# Mutating a minibinder against a YhcH/YjgK/YiaL family protein

The target was a YhcH/YjgK/YiaL family protein from Enterobacterales: MIVGHILQLDRSRAELPEAIYKVLVRLRSLNINLHPDGEMREQGIVYKTFHANAALSTTRKAETHRENIDVQFVISGTEILEYQPVLSRQPDDAHPDQDNDFYHGKTGNEKSLILHSGDFVVLFPWDIHTPLCQIEETQPVRKVVAKVPLELIN

The starting design was a 94-residue minibinder: GLTIDDVVPLLILVLRDRFGPDRVELDGLEKISDDRRTLTVKLLSPDRPYDPDNPDDVFTVRIFVAIDPKTGGEIAIAKVQRGEDSFVYKWPLN

Predicted starting complex, target first:
Amino acid sequence: MIVGHILQLDRSRAELPEAIYKVLVRLRSLNINLHPDGEMREQGIVYKTFHANAALSTTRKAETHRENIDVQFVISGTEILEYQPVLSRQPDDAHPDQDNDFYHGKTGNEKSLILHSGDFVVLFPWDIHTPLCQIEETQPVRKVVAKVPLELIN
Amino acid sequence: GLTIDDVVPLLILVLRDRFGPDRVELDGLEKISDDRRTLTVKLLSPDRPYDPDNPDDVFTVRIFVAIDPKTGGEIAIAKVQRGEDSFVYKWPLN
Repeated sequence: MIVGHILQLDRSRAELPEAIYKVLVRLRSLNINLHPDGEMREQGIVYKTFHANAALSTTRKAETHRENIDVQFVISGTEILEYQPVLSRQPDDAHPDQDNDFYHGKTGNEKSLILHSGDFVVLFPWDIHTPLCQIEETQPVRKVVAKVPLELIN
Repeated sequence: GLTIDDVVPLLILVLRDRFGPDRVELDGLEKISDDRRTLTVKLLSPDRPYDPDNPDDVFTVRIFVAIDPKTGGEIAIAKVQRGEDSFVYKWPLN
């Protein structure tokens, strides 16, 4: 898992695979006053721009993706990302046709990040994560999730 | 408020923001119905002539009105294709 801020991207360059860096450069150039919600597929990478509401973490499922790296970027608002440090867990539900594995319940080893506007997180297939968790009474969050195929990292 | 016809210049601005201000040019626009438009948009290269038969030089666009199930309001959806790349953009209408 790699965490950073889009305004400090040049300082993070050495930590990032080239394909991930290029995704983040594109996200940095985004004109948020002009850019609509939607989905883009470009050079094998899928970018999803959307509004969502954070919810209580007990109502959300933890997830991993086997074939894609998630680049999650907060445009506006604030969310909690819950994650589990390197622990071996089997998924409770597997959906390979959707590149999703889901994990139910809490282990007590969960950690949390508060993500604000401009923050990004890079989530690898071994990073069990629960995005869009609530901080307070619900506020809308606008974010981009880019799905980067693992085959592009080599 | 926005109408479906307002979406055309907005889409051009979005494409210019992504691909460059001098690289994106509306080529053709057709009204299919009150709720549907089709467009062709050129992607210009500074160092070679525009080729309408090259799928990388052309955005093909369909715009249609739908109801947003979350709000019950009308939205315009623009589906854009260029070569193997595709984009779907959404604007609320009033």

The site centered on the target's G38–E42 strand and the loop before it, which includes L34, P36 and D37. The binder's fifth strand paired with this stretch, its S86, V88 and K90 forming backbone hydrogen bonds with target R41, E39 and D37, respectively. Alongside, the binder's first helix lay against target L34, P36 and M40.

All structures and effects described here come from a structural model and remain predictions, untested by experiment. At each step, mutations were made in the parent, meaning the best binder so far, and the variant was compared with it.

## Step 1: L10F+K70R+V88A

In the binder, L10 of the first helix had no stable target contact, loop residue K70 grazed target H51, and V88 paired with target E39. The mutations brought a large predicted loss, and the variant could not be placed reliably on the target. Alanine favors strands less than valine does and may have loosened the pairing, but its effect was not isolated.

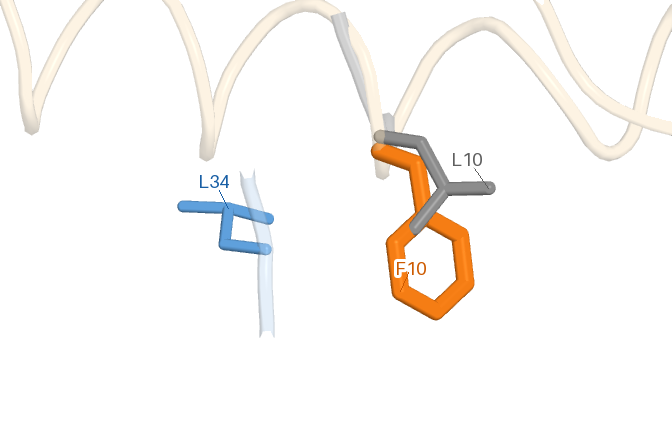
L10F on the parent's pose near target L34, with the old side chain gray, the new one orange and target residues blue. Each close-up shows one of several predicted models, with close polar atoms joined by dashes; some don't hold up in repeat predictions, and the text doesn't count them.

## Step 2: F19P+Y89N

F19, in the binder's first helix, brushed target E42, while Y89 rested on target P36 and M40. Predicted binding was greatly reduced, with no dependable model of the complex. Proline could have distorted the helix, and asparagine offers little of tyrosine's packing surface; either might account for the result.

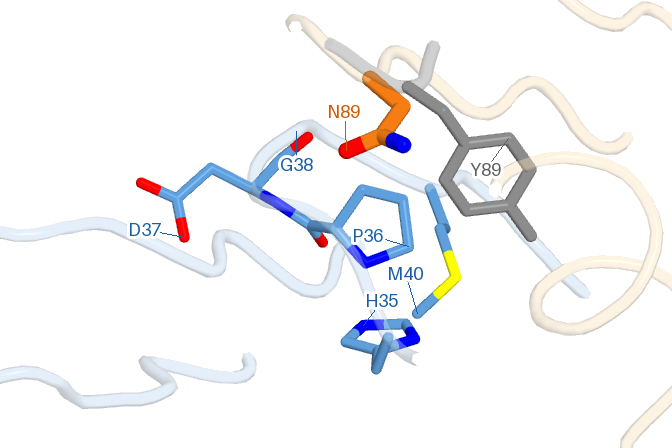
Y89N on the parent's pose, with target P36, G38 and M40.

## Step 3: V14L+D85L+K90A

Binder V14 touched target L34 and P36, and K90 paired with target D37. Binder D85 lay against the like-charged target E42 and hydrogen-bonded to the backbone of Q43. The set was predicted to be strongly deleterious and left the binding mode uncertain. Leucine cannot make a side-chain hydrogen bond, a cost that may have outweighed any relief of repulsion at position 85.

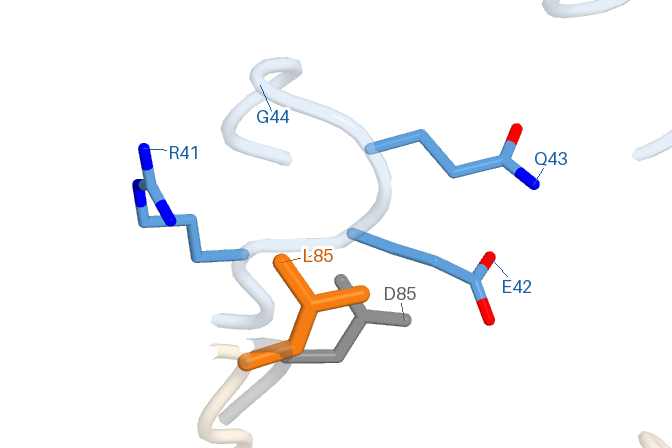
D85L overlaid on the parent's pose, beside target R41, E42 and Q43.

## Step 4: D85L+Y89L+K90V

These mutations all fell in the fifth strand, where D85 met target E42 and Q43, Y89 covered target P36 and M40, and K90 paired with target D37. A large predicted loss followed, without a reliable pose. Removal of the aspartate or the aromatic ring may have contributed.

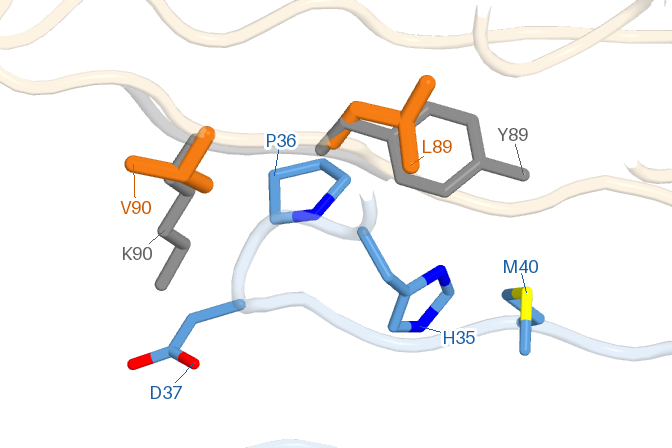
Y89L and K90V on the parent's pose, near target P36, D37 and M40.

## Step 5: V41L+S86E+W91Y

Binder V41, in the second strand, had no lasting target contact; S86 paired with target R41, and W91 leaned on target P36. Predicted binding was essentially unchanged, so the mutations were not kept. E86 preserved the backbone bond and Y91 the proline contact, suggesting that a smaller aromatic ring could serve there. Binder L41 stayed out of the interface.

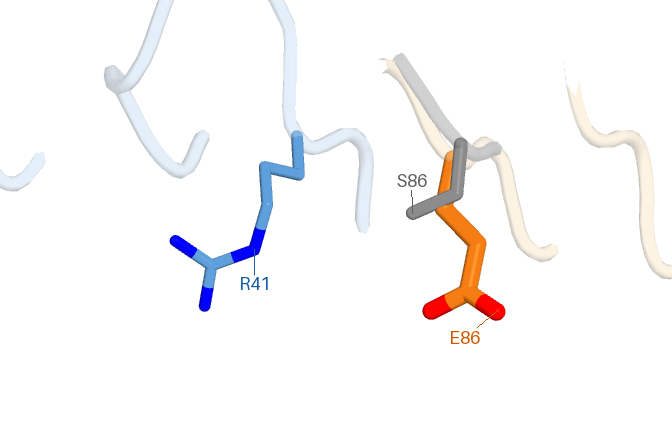
S86E beside target R41.

## Step 6: D85S+F87L

Binder D85 contacted target E42 and Q43, and the ring of F87 lay across target M40 and E42. The pair was predicted to be highly deleterious, and no trustworthy contacts could be assigned. The smaller side chains may have failed to reach their partners at this end of the strand.

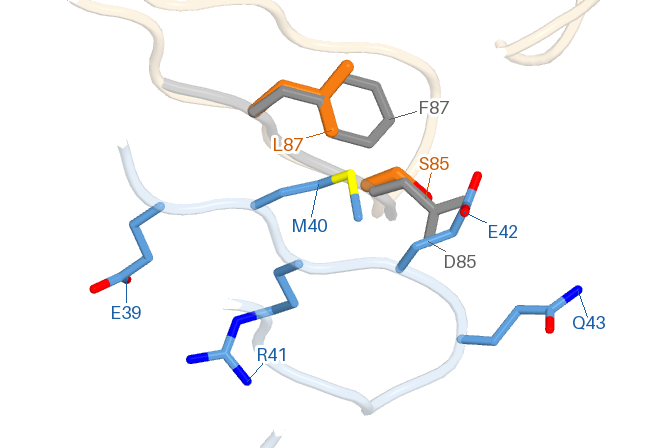
F87L and D85S with target M40, E42 and Q43.

## Step 7: L13V+D85R

L13, in the binder's first helix, sat against target L34, while D85 adjoined target E42 and Q43. Predicted binding fell sharply, and the binder found no well-defined position. Arginine might have been expected to attract E42, but its length may have been unsuitable. Valine, a poorer helix former than leucine, could also have been responsible.

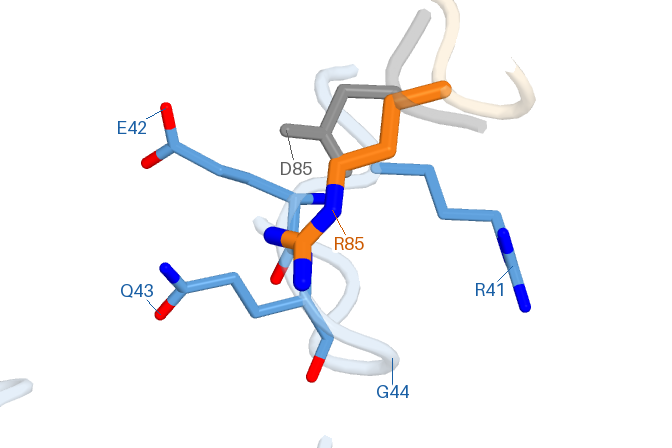
D85R superimposed on the parent's pose, near target R41, E42 and Q43.

## Step 8: L13M+D17N+F87M

Binder L13 and D17 both touched target L34, and F87 covered target M40 and E42. The outcome was a large predicted loss, with the interface unresolved. Flexible methionines may have packed less well than the residues they replaced, although their effects could not be separated from that of D17N.

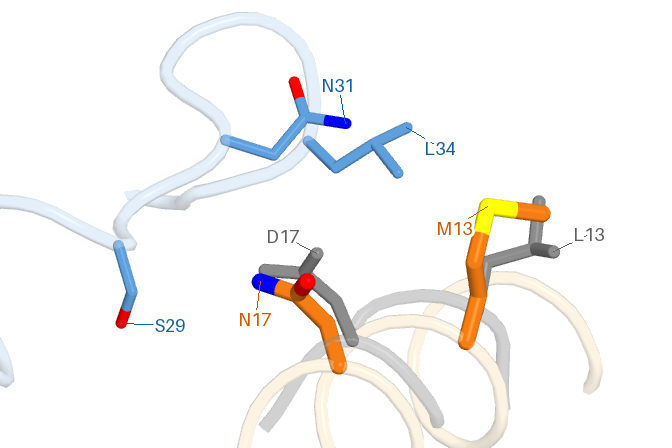
D17N and L13M near target S29, N31 and L34.

## Step 9: L13W+V14W

The binder's helix neighbors L13 and V14 shared target L34, and V14 also reached P36. Two tryptophans greatly reduced predicted binding and gave no convincing complex. Their bulk probably exceeded the room between the helix and the target loop.

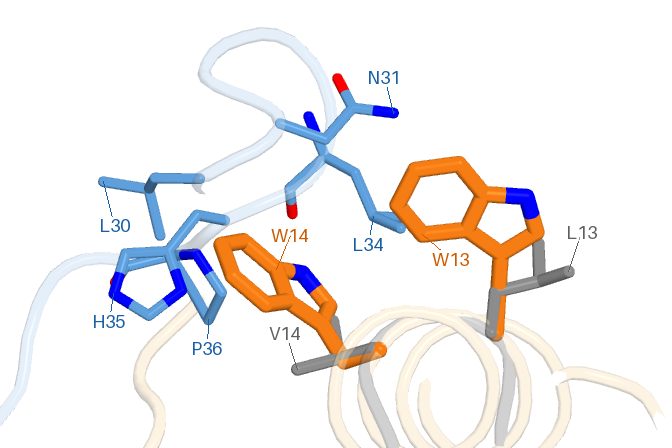
V14W and L13W on the parent's pose, with target N31, L34 and P36.

## Step 10: K70E+D85E

Binder K70 lightly touched target H51, while D85 sat beside target E42 and bonded to the Q43 backbone. This combination was predicted to be strongly deleterious. E70 had no stable contact, and E85 still touched target E42 but lacked the hydrogen bond; binder Y89 also lost target M40. One extra methylene may have misplaced the carboxylate, though the charge reversal at position 70 could have mattered too.

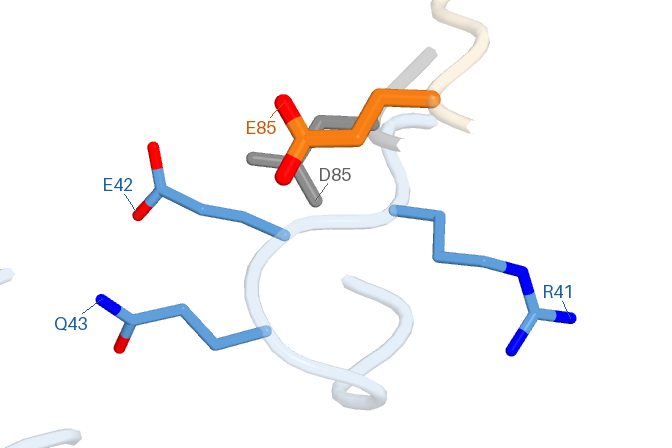
D85E beside target R41, E42 and Q43.

## Step 11: R36E+V41L

Neither R36 nor V41, both in the binder's second strand, made persistent contact with the target. Predicted binding improved, and the variant replaced the starting design as the parent. The new residues also stayed out of the interface, so contacts did not explain the gain. An effect on the binder's own packing or overall charge was possible.

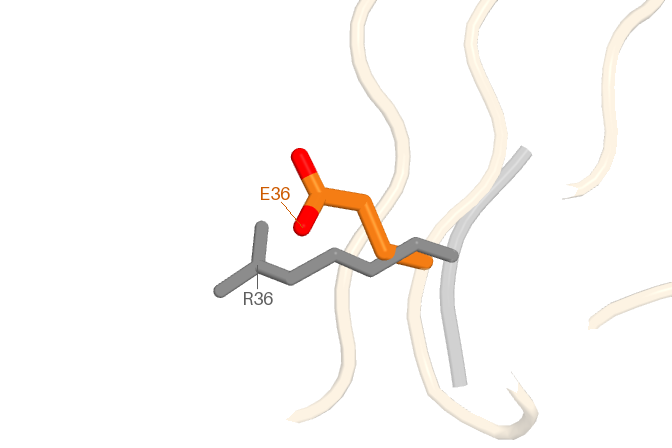
R36E, with no target residue near enough to be drawn.

## Step 12: F87Q+W91F

Binder F87 lay over target M40 and E42, and W91 over target P36. The result was a predicted loss. F91 retained the proline contact, whereas Q87 touched only M40. Binder D85 no longer had its charge close to target E42, but any benefit may have been outweighed by the reduced packing.

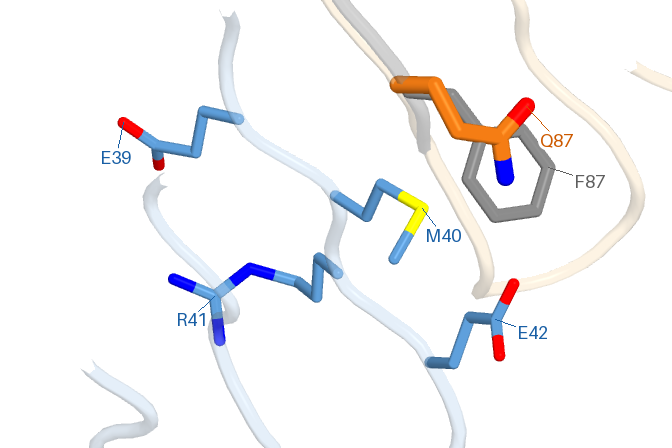
F87Q with target E39, M40, R41 and E42.

## Step 13: L13A+Y89E

Binder L13 contacted target L34, and Y89 spanned target P36 and M40. Predicted binding was much reduced, and no reliable arrangement emerged. Alanine removed most of a hydrophobic side chain, while glutamate would have placed a charge against nonpolar groups. Both were plausible causes.

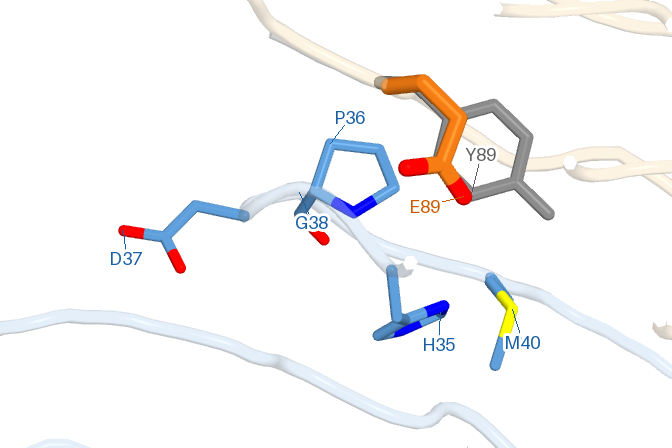
Y89E overlaid on the parent's pose, near target P36, D37 and M40.

## Step 14: V14S+D17E+R18Y

On the binder helix, V14 touched target L34 and P36, and D17 touched L34. Binder R18 formed a salt bridge with target E42, rested on M40 and lay near the like-charged R26. The mutations produced a large predicted loss and an uncertain pose. Tyrosine cannot form the salt bridge, and serine offers little hydrophobic surface, so the helix may have lost its hold.

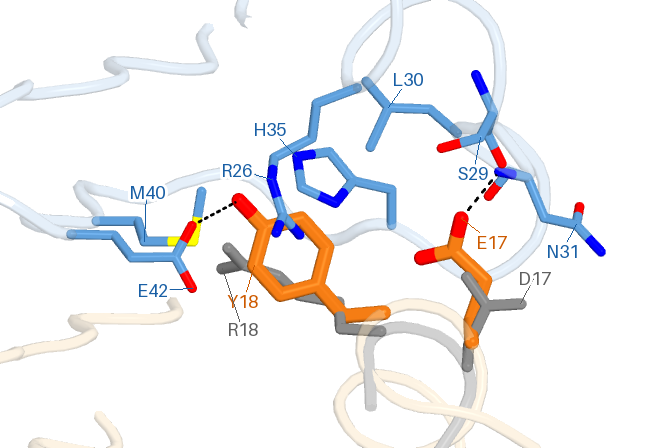
R18Y and D17E with target R26, S29, M40 and E42.

## Step 15: L13Q+F87Y

Binder L13 met target L34, while F87 covered target M40 and E42. The pair was predicted to be beneficial and was carried forward. Both new residues kept these contacts, and Y87 added a hydrogen bond to E42. Binder R18 now rested on target R26 instead of M40, and D85 lost its like-charge approach to E42. The tyrosine hydroxyl was a likely source of the gain, supplying a donor without sacrificing the ring, but F87Y was not tested alone.

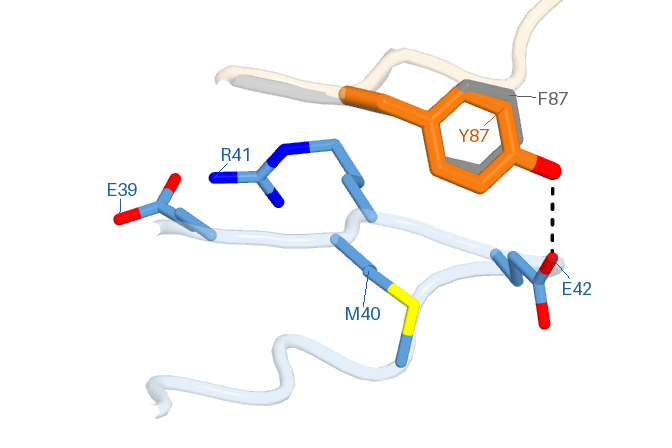
F87Y beside target M40 and E42.

## Step 16: R18K+K90R+W91L

Binder R18 touched target R26 and formed the salt bridge with E42; K90 paired with target D37, and W91 covered target P36. Predicted binding dropped steeply. K18 kept the salt bridge and remained near the charge of R26 but no longer packed against it, while R90 and L91 retained their partners. These modest differences did not readily explain so large a loss, although leucine may have suited the proline less well than an aromatic ring.

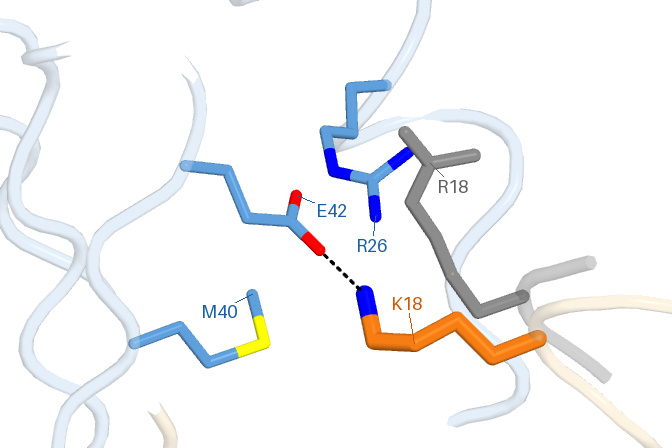
R18K with target R26, M40 and E42.

## Step 17: Q13L+S86W+W91Y

Binder Q13 touched target L34, S86 met target R41 only through the backbone, and W91 lay on target P36. A predicted gain made this variant the parent. L13 and Y91 kept the same partners, while W86 preserved the backbone bond and spread across target E39, M40 and R41. Target R41 also gained a hydrogen bond with the backbone of binder E84 and packing from D85, although binder Y89 lost target M40. The broad indole ring probably helped, but its share was not isolated.

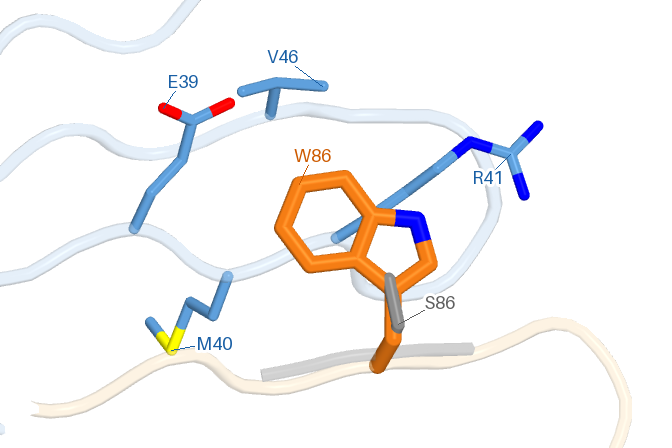
S86W with target E39, M40, R41 and V46.

## Step 18: F19Y+D85N

Binder F19 grazed target E42, and D85 lay against target R41 and E42 while bonding to the Q43 backbone. The mutations were predicted to be deleterious, and the parent was retained. Y19 gained a hydrogen bond to E42; N85 kept its E42 and Q43 contacts but lost R41. Removing a negative charge beside that arginine may have cost more than the new bond provided.

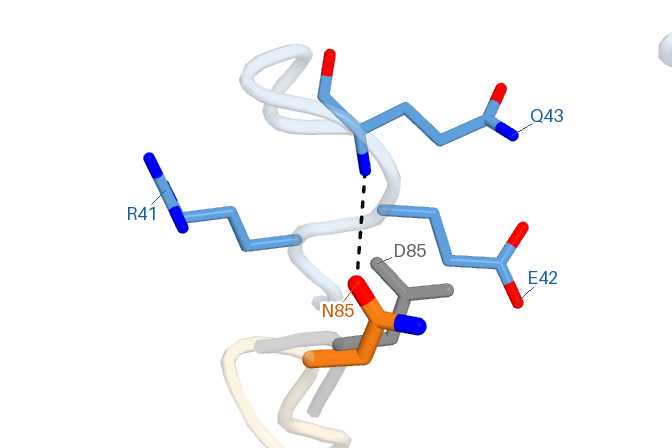
D85N beside target R41, E42 and Q43.

## The final design and what the target favors

The best design came from step 17: GLTIDDVVPLLILVLRDRFGPDRVELDGLEKISDDERTLTLKLLSPDRPYDPDNPDDVFTVRIFVAIDPKTGGEIAIAKVQRGEDWYVYKYPLN

It differed from the start by R36E+V41L+S86W+F87Y+W91Y, position 13 having returned to leucine. Its interface was modelled with confidence, and predicted binding was greatly improved over the start.

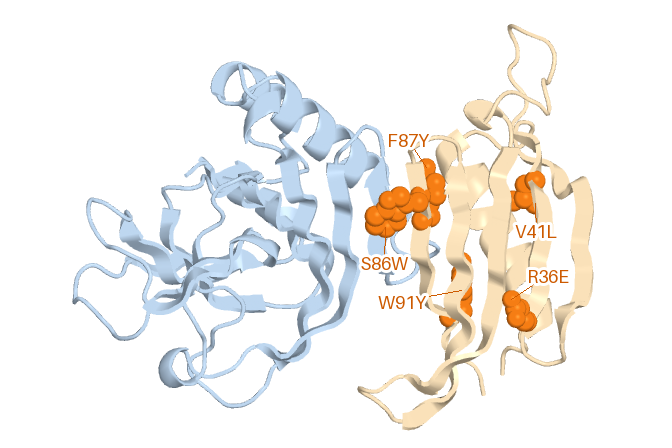
The final complex, with the target pale blue, the binder pale orange and side chains that differ from the start as orange spheres.

The predictions favored a binder strand whose backbone at positions 86, 88 and 90 paired with the target, reinforced by aromatic side chains. In the best design, W86 covered target E39 to R41, Y87 combined packing on target M40 with a hydrogen bond to E42, and Y89 and Y91 met target P36. At position 85, aspartate appeared well suited to reach the target's Q43 backbone despite the nearby E42. Every variant that replaced it fared worse, though all carried other mutations.

On the binder helix, the predictions favored moderately sized side chains at positions 13 and 14 against target L34, with leucine or glutamine accepted at 13, and arginine at 18 opposite target E42. They argued against combinations that crowded this helix, put proline into it, replaced D85, or removed the aromatic rings at positions 87, 89 and 91.